Biochemist: The target is a DUF3829 domain-containing protein from Pseudomonas viridiflava, perhaps only one domain of it. The binder is a 68-residue minibinder with three helices.
Target sequence: MGSGEPIPSKGVAASPCNTGGVYHDELAEAQTTANDYAKTYAALRPVAEQAERFFRPGLDNEFSPEVNEQLRRLIDQTRIQSIPFRQALEQPQLVVRAQQLQTIEASTGHDQHWHTLRFMLLARQTINALDAMSSGASLTPLQLLAMQQSLDNARLEADAFVKALPRLRAKGDKPPIWSVTTA
Starting binder: EFTDEERDESIARLFSLILRFVANISDDDEDSEFAFFLLIDLVPLATDYDETADILISFLRSFIRRHH

Modelled complex:
């Protein structure tokens, strides 16, 4: 029940009512899926701990095909174990993220968070469209180009924001995170 | 007309664009779980799995270290 930080924040259980009335009709399904999410997250933790053993601090060892293959399996296991959670909650989560984008825009404008979330929403839509191809849907060259242009435009707008930011606040030479993604 | 090679190249460009942007999100970003699952879902879409695995391994190492 209680938590050290106010609303502890990090687990699904820490935000049972944070979605408020927006998701009332979906809350019952979300409760069942939140239990599945907690199971998925609990299953992910030992996988992440195994991966960390290959990359101990101070010993970034050289690439090994055996280590790489084990990590690919752990990544794929994580993806497979997360599917039930994402299938049940992905559509409502996308709606919440789109609303979050509008809320950010209204309160702080096109800031770094806005640009980051906008790109990630476009990326989610792109991945979903590509995943539908493997299920028998087809994408034309024009559709693939349109997706590429949308993502690249969002990235370029984020880069323009970052370039303006050092002049206003940082003055520094260390740019925010994506100024180096264009190379 | 759209050859398998042309499709794979287009997908590889989309993959690279998504990976480069998302992998550089700050570790205190409140959207890190969103980013993590975007990157995990790139694995089955990669046309050159070895390069993809190296990049994802690097991101996963950084993610685990930041959240450990």
């Amino acid at each position: 029940m209680g938590s050290g930080e106010p609303i502890p924040s990090k687990g699904v259980a820490a935000s049972p009512c944070n979605t408020g009335g927006v998701y009332h009709d979906e809350l019952a399904e979300a409760q069942t899926t939140a239990n599945d999410y907690a199971k998925t997250y609990a299953a992910l933790r030992p996988v992440a701990e195994q991966a960390e053993r290959f990359f101990r601090p101070g010993l970034d060892n050289e690439f090994s095909p055996e280590v790489n293959e084990q990590l690919r399996r752990l990544i794929d296991q994580t993806r497979i174990q997360s599917i039930p959670f994402r299938q049940a909650l992905e559509q409502p989560q996308l709606v919440v993220r789109a609303q979050q984008l509008q809320t950010i825009e209204a309160s702080t404008g096109h800031d770094q968070h806005w640009h980051t979330l906008r790109f990630m929403l476009l990326a989610r839509q792109t991945i979903n469209a590509l995943d539908a191809m493997s299920s028998g849907a087809s994408l034309t060259p024009l559709q693939l180009l349109a997706m590429q242009q949308s993502l690249d435009n969002a990235r370029l707008e984020a880069d323009a924001f970052v370039k303006a930011l050092p002049r206003l606040r940082a003055k520094g030479d260390k740019p925010p995170i994506w100024s180096v993604t264009t190379a | 007309e759209f050859t398998d090679e042309e499709r794979d190249e287009s997908i590889a460009r989309l993959f690279s664009l998504i990976l480069r942007f998302v992998a550089n999100i700050s570790d205190d970003d409140e959207d890190s779980e969103f980013a993590f699952f975007l990157l995990i879902d790139l694995v089955p879409l990669a046309t050159d799995y070895d390069e993809t695995a190296d990049i994802l391994i690097s991101f996963l190492r950084s993610f685990i270290r930041r959240h450990h």
What does the target's site look like?

Structural biologist: It is mostly helical. Hydrophobic residues such as Leu44, Ile75, Met120, Ile127 and Leu130 sit among arginines, including Arg72, Arg86, Arg97 and Arg124, and a loop adds Ile177 and Trp178. Structures and binding outcomes alike are computed, the outcomes from how well predicted interfaces score; nothing here is measured.

Biochemist: Statement: tryptophan in place of Phe36, in the binder's helix 2, with tyrosine in place of Asp50, in the loop before helix 3, would impair recognition of the target. True?

Structural biologist: Not true; recognition is predicted to stay steady, and the parent sequence is unchanged. Phe36 packs on the target's Thr78, whereas Trp36 packs on its Tyr41 and hydrogen-bonds to its Tyr37. Asp50 forms a salt bridge with the target's Arg72, and Tyr50 has no steady contact. Perhaps the new aromatic contacts offset the lost charge pair.

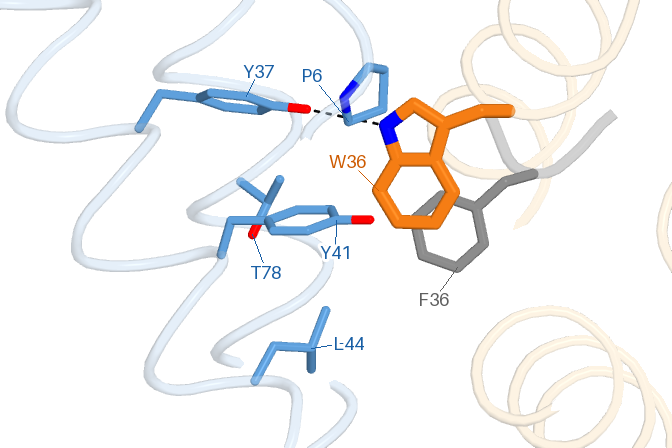
Tryptophan in place of Phe36, with the old side chain gray, the new one orange and target residues including Tyr37, Tyr41 and Thr78 blue. Dashes in these pictures mark polar contacts in a single prediction; the discussion ignores those that don't recur across predictions.

Biochemist: State how serine in place of Phe37, in helix 2, and asparagine in place of Ala53, in helix 3, alter the interaction between the binder and the target.

Structural biologist: The interaction is predicted to be enhanced, and this variant becomes the parent sequence. Phe37 packs on the target's Ser82 and Arg86; Ser37 instead hydrogen-bonds to its Arg124, through both backbone and side chain. Ala53 packs on the target's Arg72, a contact Asn53 lacks. A polar side chain may suit the arginines near position 37, but the pose shifts too, and the two substitutions share the credit.

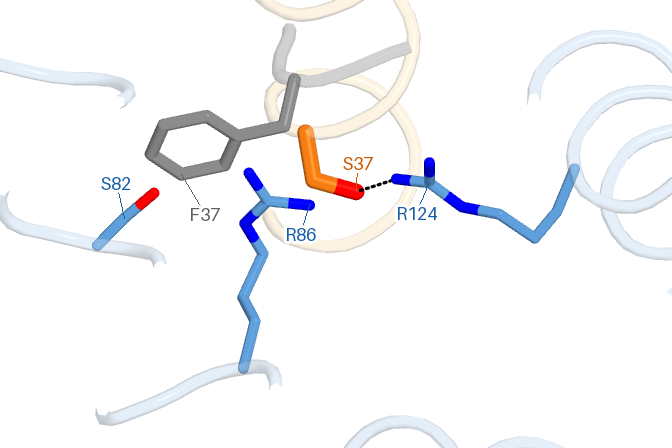
Serine in place of Phe37, near the target's Ser82, Arg86 and Arg124.

Biochemist: Rank histidine in place of Glu30, in the loop after helix 1, plus tryptophan in place of Phe34, early in helix 2, against the parent sequence: which binds the target more strongly?

Structural biologist: Neither, by prediction; they look equivalent, so the parent sequence stays. Glu30 packs on the target's His113 and hydrogen-bonds to it, while His30 keeps only the packing. Trp34 touches the same target residues as Phe34: Arg97, Leu117, Met120, Leu121 and Arg124. Swapping one large aromatic for another probably changes little there.

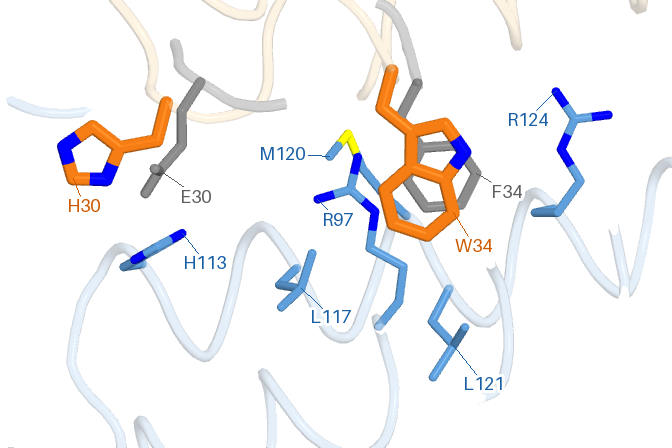
Tryptophan in place of Phe34 and histidine in place of Glu30, with target residues including Arg97, His113 and Arg124.

Biochemist: Statement: valine in place of Leu38, in helix 2, with tyrosine in place of Arg61, in helix 3, would impair recognition of the target. True?

Structural biologist: True, recognition is expected to be impaired, and the parent sequence is kept. Leu38 packs on the target's Met120, Ala123, Arg124 and Ile127; Val38 reaches only the last two. Arg61 just grazes the target's Phe55, while Tyr61 packs on Ala51, Glu52 and Phe55. Valine's smaller side chain is the likelier cost, though the pose shifts and the pair is untested separately.

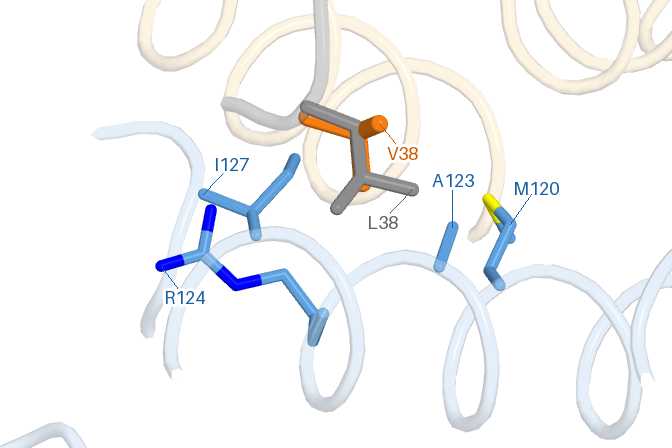
Valine in place of Leu38, near the target's Met120, Ala123, Arg124 and Ile127.

Biochemist: State how tyrosine in place of Leu42, in helix 2, and isoleucine in place of Phe63, in helix 3, alter the interaction.

Structural biologist: The interaction is predicted to be diminished, so the parent sequence stands. Leu42 packs on the target's Ile127, but Tyr42 has no steady contact. Phe63 packs on the target's Tyr41, Leu44, Arg45 and Ala48, and Ile63 loses Tyr41. Lost hydrophobic contact is a likely reason, with the shares of the two substitutions unknown.

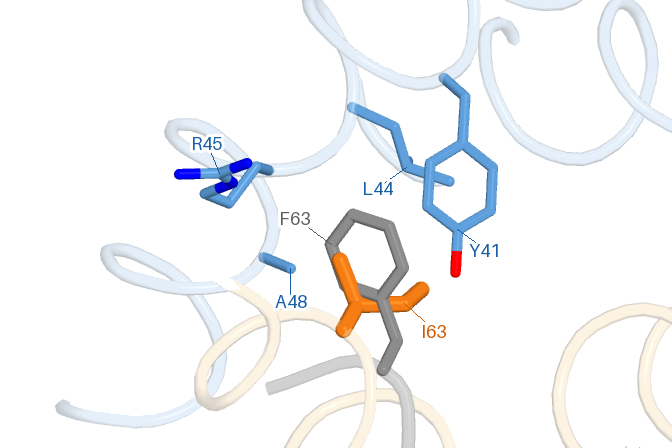
Isoleucine in place of Phe63, near the target's Tyr41, Leu44, Arg45 and Ala48.

Biochemist: Rank asparagine in place of Thr52, at the start of helix 3, against the parent sequence: which binds more strongly?

Structural biologist: Neither is predicted to be stronger, and the parent sequence remains. Thr52 only brushes the target's Arg72, and Asn52 has no steady contact. With so little to lose, a neutral result seems reasonable.

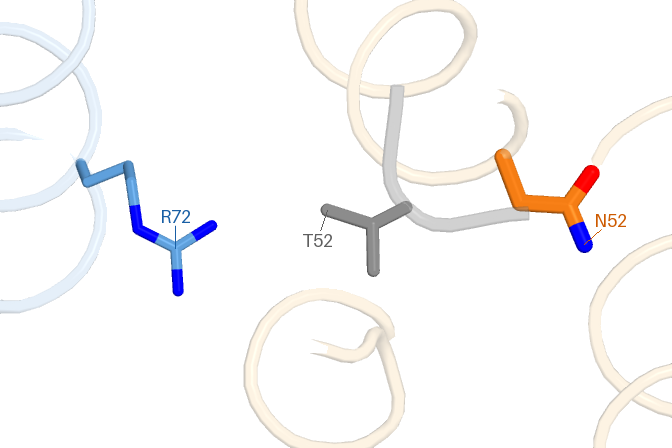
Asparagine in place of Thr52, near the target's Arg72.

Biochemist: Statement: phenylalanine in place of both Arg7, in helix 1, and Glu33, at the start of helix 2, would impair recognition. True?

Structural biologist: True, the model has recognition impaired, and the parent sequence is retained. Arg7 lies at the edge of the target's Met133, Leu139 and Leu144; Phe7 packs firmly on Met133 and Leu144. Glu33 has no steady contact, and Phe33 packs on the target's Tyr37. These local gains don't explain the loss, but the pose shifts, and the binder's Arg13 stops packing on the target's Gln148.

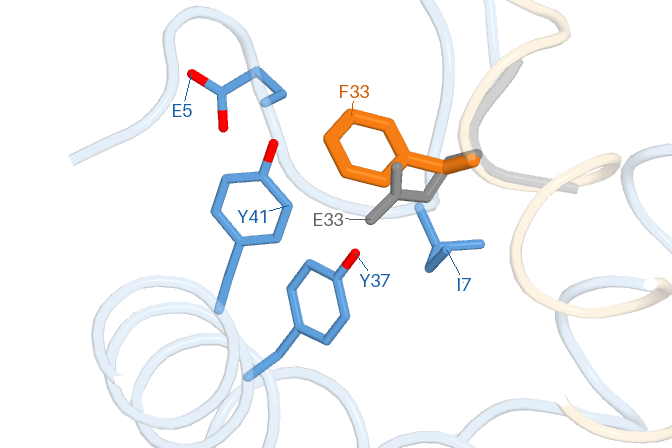
Phenylalanine in place of Glu33, with target residues including Tyr37 and Tyr41.

Biochemist: State how leucine in place of Ile40, in helix 2, alters the interaction.

Structural biologist: By prediction it leaves the interaction unaltered, and the parent sequence stays. Ile40 packs on the target's Thr78, and Leu40 on the neighbouring Arg79. The two side chains are alike in size and hydrophobicity, which probably makes them interchangeable here.

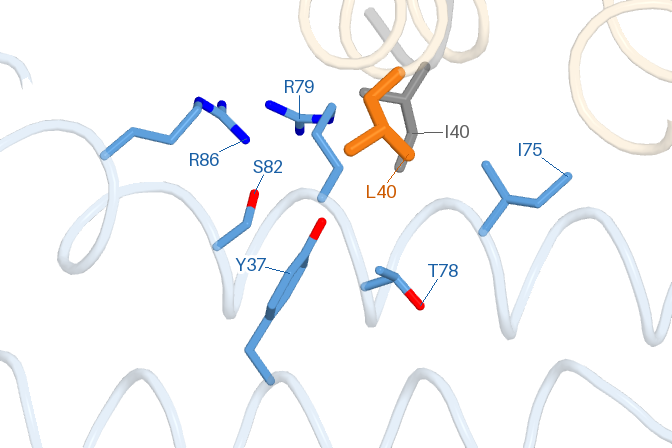
Leucine in place of Ile40, with target residues including Ile75, Thr78 and Arg79.

Biochemist: Back to position 34. Rank glutamate in place of Phe34 against the parent sequence: which binds more strongly?

Structural biologist: The variant is predicted to be stronger, and it becomes the parent sequence. Phe34 packs on the target's Arg97, Leu117, Met120, Leu121 and Arg124. Glu34 keeps Arg97 and Met120 and forms salt bridges with Arg97 and Arg124. Its negative charge, which neither phenylalanine nor tryptophan has, likely explains the gain, and no other substitution shares the credit.

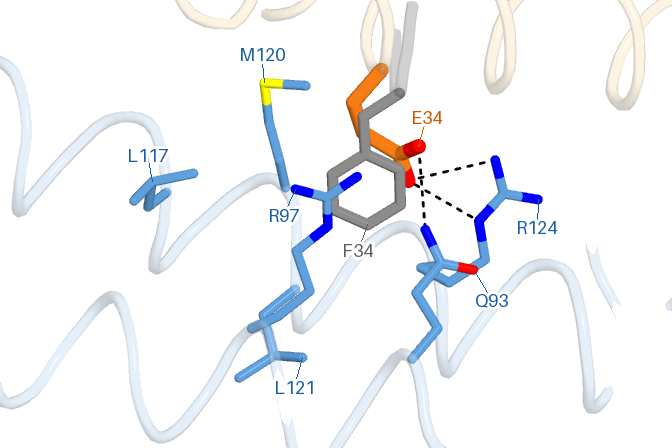
Glutamate in place of Phe34, with target residues including Arg97, Met120 and Arg124.

Biochemist: Statement: arginine in place of Asp50, in the loop before helix 3, would impair recognition. True?

Structural biologist: True, recognition is predicted to be impaired, and the parent sequence is kept. In the current parent Asp50 has no steady contact, and neither does Arg50. Nearby, though, the binder's Thr52 loses its hydrogen bond to the target's Arg72. A second positive charge near Arg72 may be unwelcome, but the contacts don't show this directly.

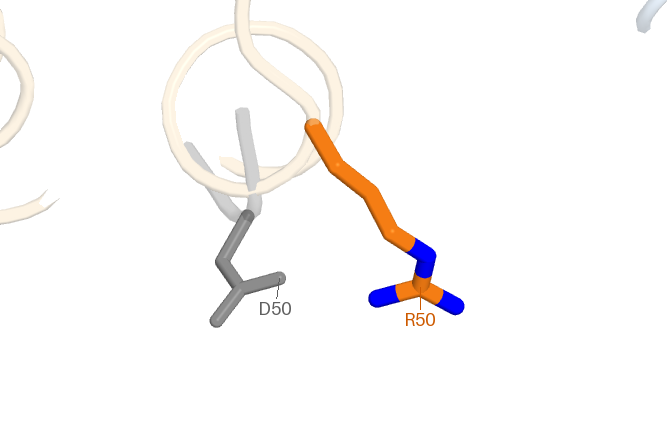
Arginine in place of Asp50, with the old binder laid onto the new pose and no target residue close enough to be drawn.

Biochemist: State how tyrosine in place of Leu17, in helix 1, alters the interaction.

Structural biologist: The interaction is predicted to be diminished, so the parent sequence stands. Leu17 and Tyr17 both pack on the target's Leu151 and Asp152, so the local contacts don't explain it. Elsewhere, the binder's Asp31 loses its hydrogen bond to the target's His113. Tyrosine's greater bulk may be harder to accommodate.

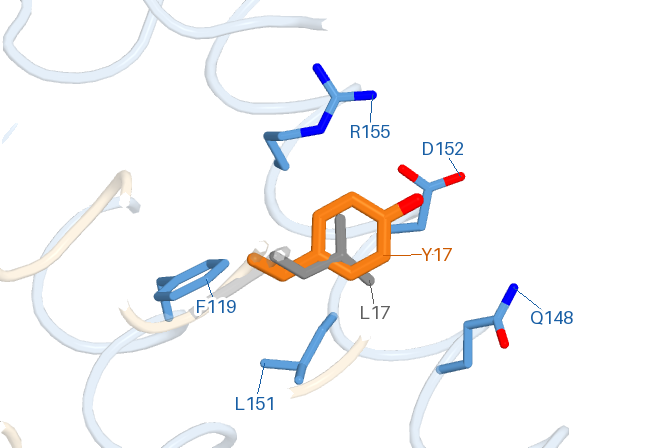
Tyrosine in place of Leu17, with target residues including Leu151 and Asp152.

Biochemist: Rank serine in place of Val43, in helix 2, against the parent sequence: which binds more strongly?

Structural biologist: The parent sequence, by a wide predicted margin, and it remains in place. Val43 packs on the target's Ile75, which Ser43 hardly meets. A small polar side chain is probably a poor partner for isoleucine.

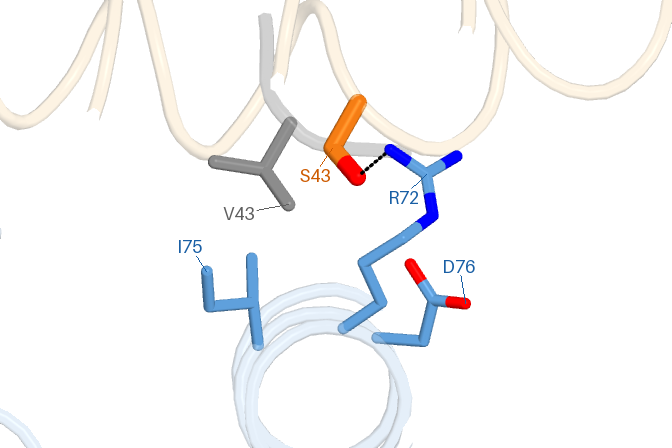
Serine in place of Val43, near the target's Arg72, Ile75 and Asp76.

Biochemist: Statement: tyrosine in place of Asp31, in the loop after helix 1, with phenylalanine in place of Ile64, in helix 3, would impair recognition. True?

Structural biologist: True, and the predicted loss is large; the parent sequence is kept. Asp31 hydrogen-bonds to the target's His113 and packs on Thr116. Tyr31 keeps both contacts and adds Leu117. Ile64 packs on the target's Ala48, Glu49 and Glu52, while Phe64 moves to Tyr41, Leu44, Arg45 and Ala48. Contacts at these positions don't account for the drop, and neither substitution can be singled out.

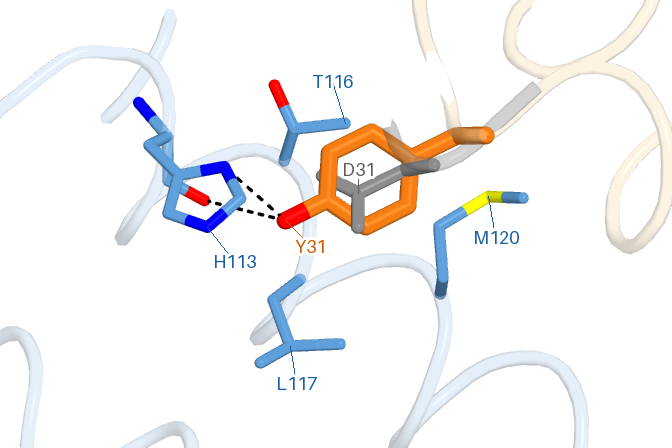
Tyrosine in place of Asp31, near the target's His113, Thr116, Leu117 and Met120.

Biochemist: State how histidine in place of Leu14, in helix 1, and isoleucine in place of Val43 alter the interaction.

Structural biologist: The interaction is predicted to be greatly diminished, and the parent sequence stays. Leu14 packs on the target's Thr126, Leu130, Met147 and Gln148. His14 loses Leu130 but gains Leu144, and hydrogen-bonds to the backbone of Leu144 and Gln148. Ile43 still packs on the target's Ile75. Histidine's polarity in a largely hydrophobic spot is the likelier problem, though Ile43 can't be cleared.

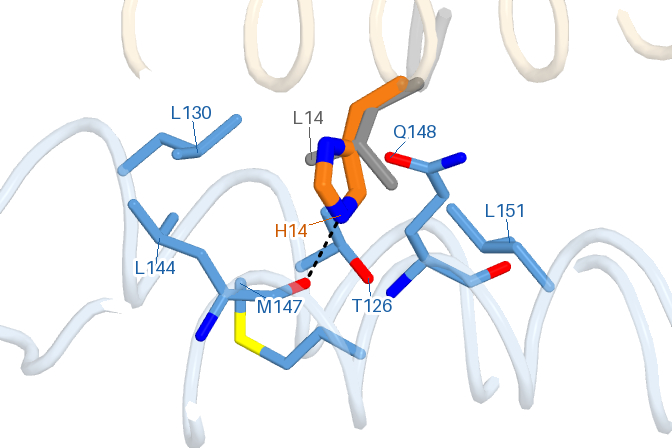
Histidine in place of Leu14, with target residues including Leu130, Leu144, Met147 and Gln148.

Biochemist: Now that Glu34 is in the parent sequence, rank leucine in place of Ile40 against it again: which binds more strongly?

Structural biologist: Neither; they are again predicted to be equivalent, and the parent sequence is unchanged. Ile40 and Leu40 both pack on the target's Ile75, Thr78 and Arg79, as expected of such similar side chains.

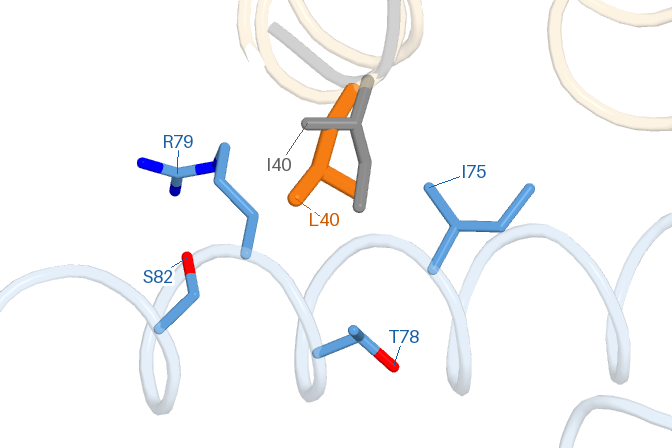
Leucine in place of Ile40, near the target's Ile75, Thr78, Arg79 and Ser82.

Biochemist: Statement: leucine in place of Phe21, in helix 1, with tryptophan in place of Glu33, in helix 2, would impair recognition. True?

Structural biologist: True, recognition is predicted to be severely impaired, and the parent sequence stands. Phe21 packs on the target's Thr116, Phe119, Ile177 and Trp178; Leu21 keeps only Phe119 and Trp178. Glu33 has no steady contact, and Trp33 merely skims Tyr41 and Arg45. Losing the aromatic ring at 21 probably matters, but the pose also shifts and the effects aren't separated.

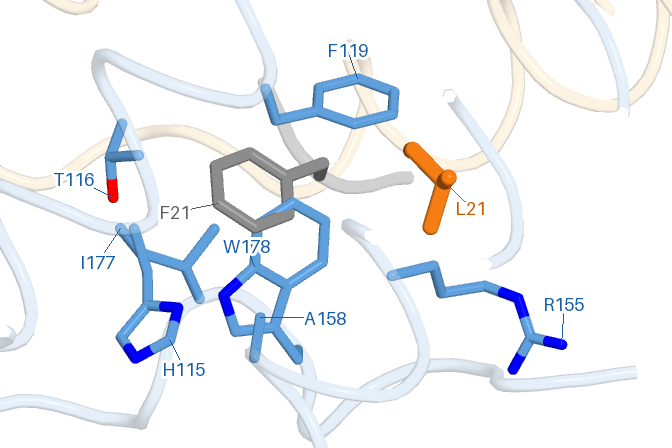
Leucine in place of Phe21, with target residues including Thr116, Phe119, Ile177 and Trp178.

Biochemist: State how valine in place of Ser10, in helix 1, and threonine in place of His67, near the end of helix 3, alter the interaction.

Structural biologist: The interaction is predicted to be diminished, and the parent sequence is kept. Val10 still packs on the target's Leu144, as Ser10 does, and its backbone hydrogen-bonds to Gln148. His67 packs on the target's Tyr41 and Arg45, with a backbone hydrogen bond to Arg45; Thr67 only skirts Pro175. The smaller side chain at 67 is a likely cost, though the pose shifts as well.

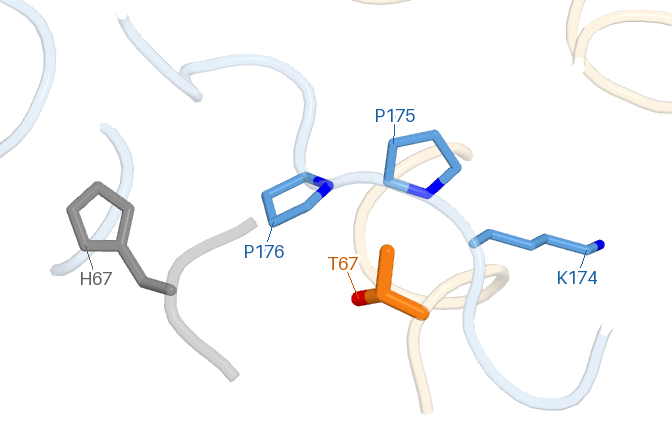
Threonine in place of His67, with the old binder laid onto the new pose, near the target's Lys174, Pro175 and Pro176.

Biochemist: Which design is best overall?

Structural biologist: The one carrying Glu34, Ser37 and Asn53, which is predicted to bind better than the starting binder.
Final binder: EFTDEERDESIARLFSLILRFVANISDDDEDSEEAFSLLIDLVPLATDYDETNDILISFLRSFIRRHH

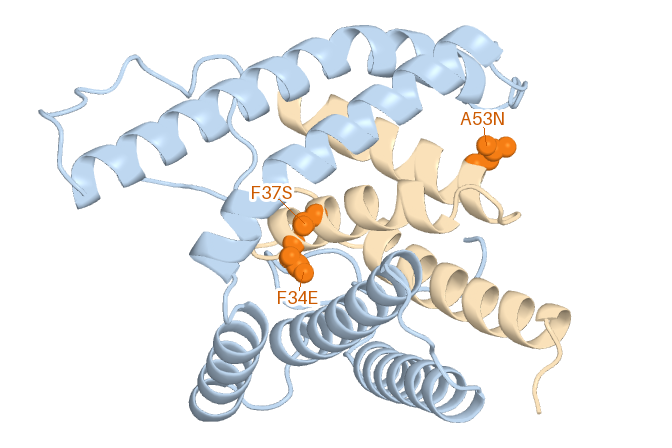
The whole final complex, with the target pale blue, the binder pale orange and the side chains that differ from the start shown as orange spheres.

Biochemist: What does this target want from a binder?

Structural biologist: The predictions favor hydrophobic side chains at the buried contacts: leucine at 14, 17, 38 and 42, valine at 43, and phenylalanine at 21 and 63. Position 43 has the clearest evidence against a polar residue, since serine was tested there alone; several of the others rest on paired substitutions. Position 40 accepts isoleucine or leucine.

Among the target's arginines, they favor acid. Glu34, between Arg97 and Arg124, is the best-supported gain, and Asp41 pairs with Arg86 and Arg124, though it was never varied. Ser37 and Asn53 arrived together, and neither keeps a steady target contact in the final model, so their separate value is open. His67 seems worth keeping.

What to avoid is arginine at 50, near the target's Arg72, and adding aromatics just to gain contact. Variants with them at 7, 33 or 64 are predicted to be weaker even where local packing grows, though always alongside another substitution.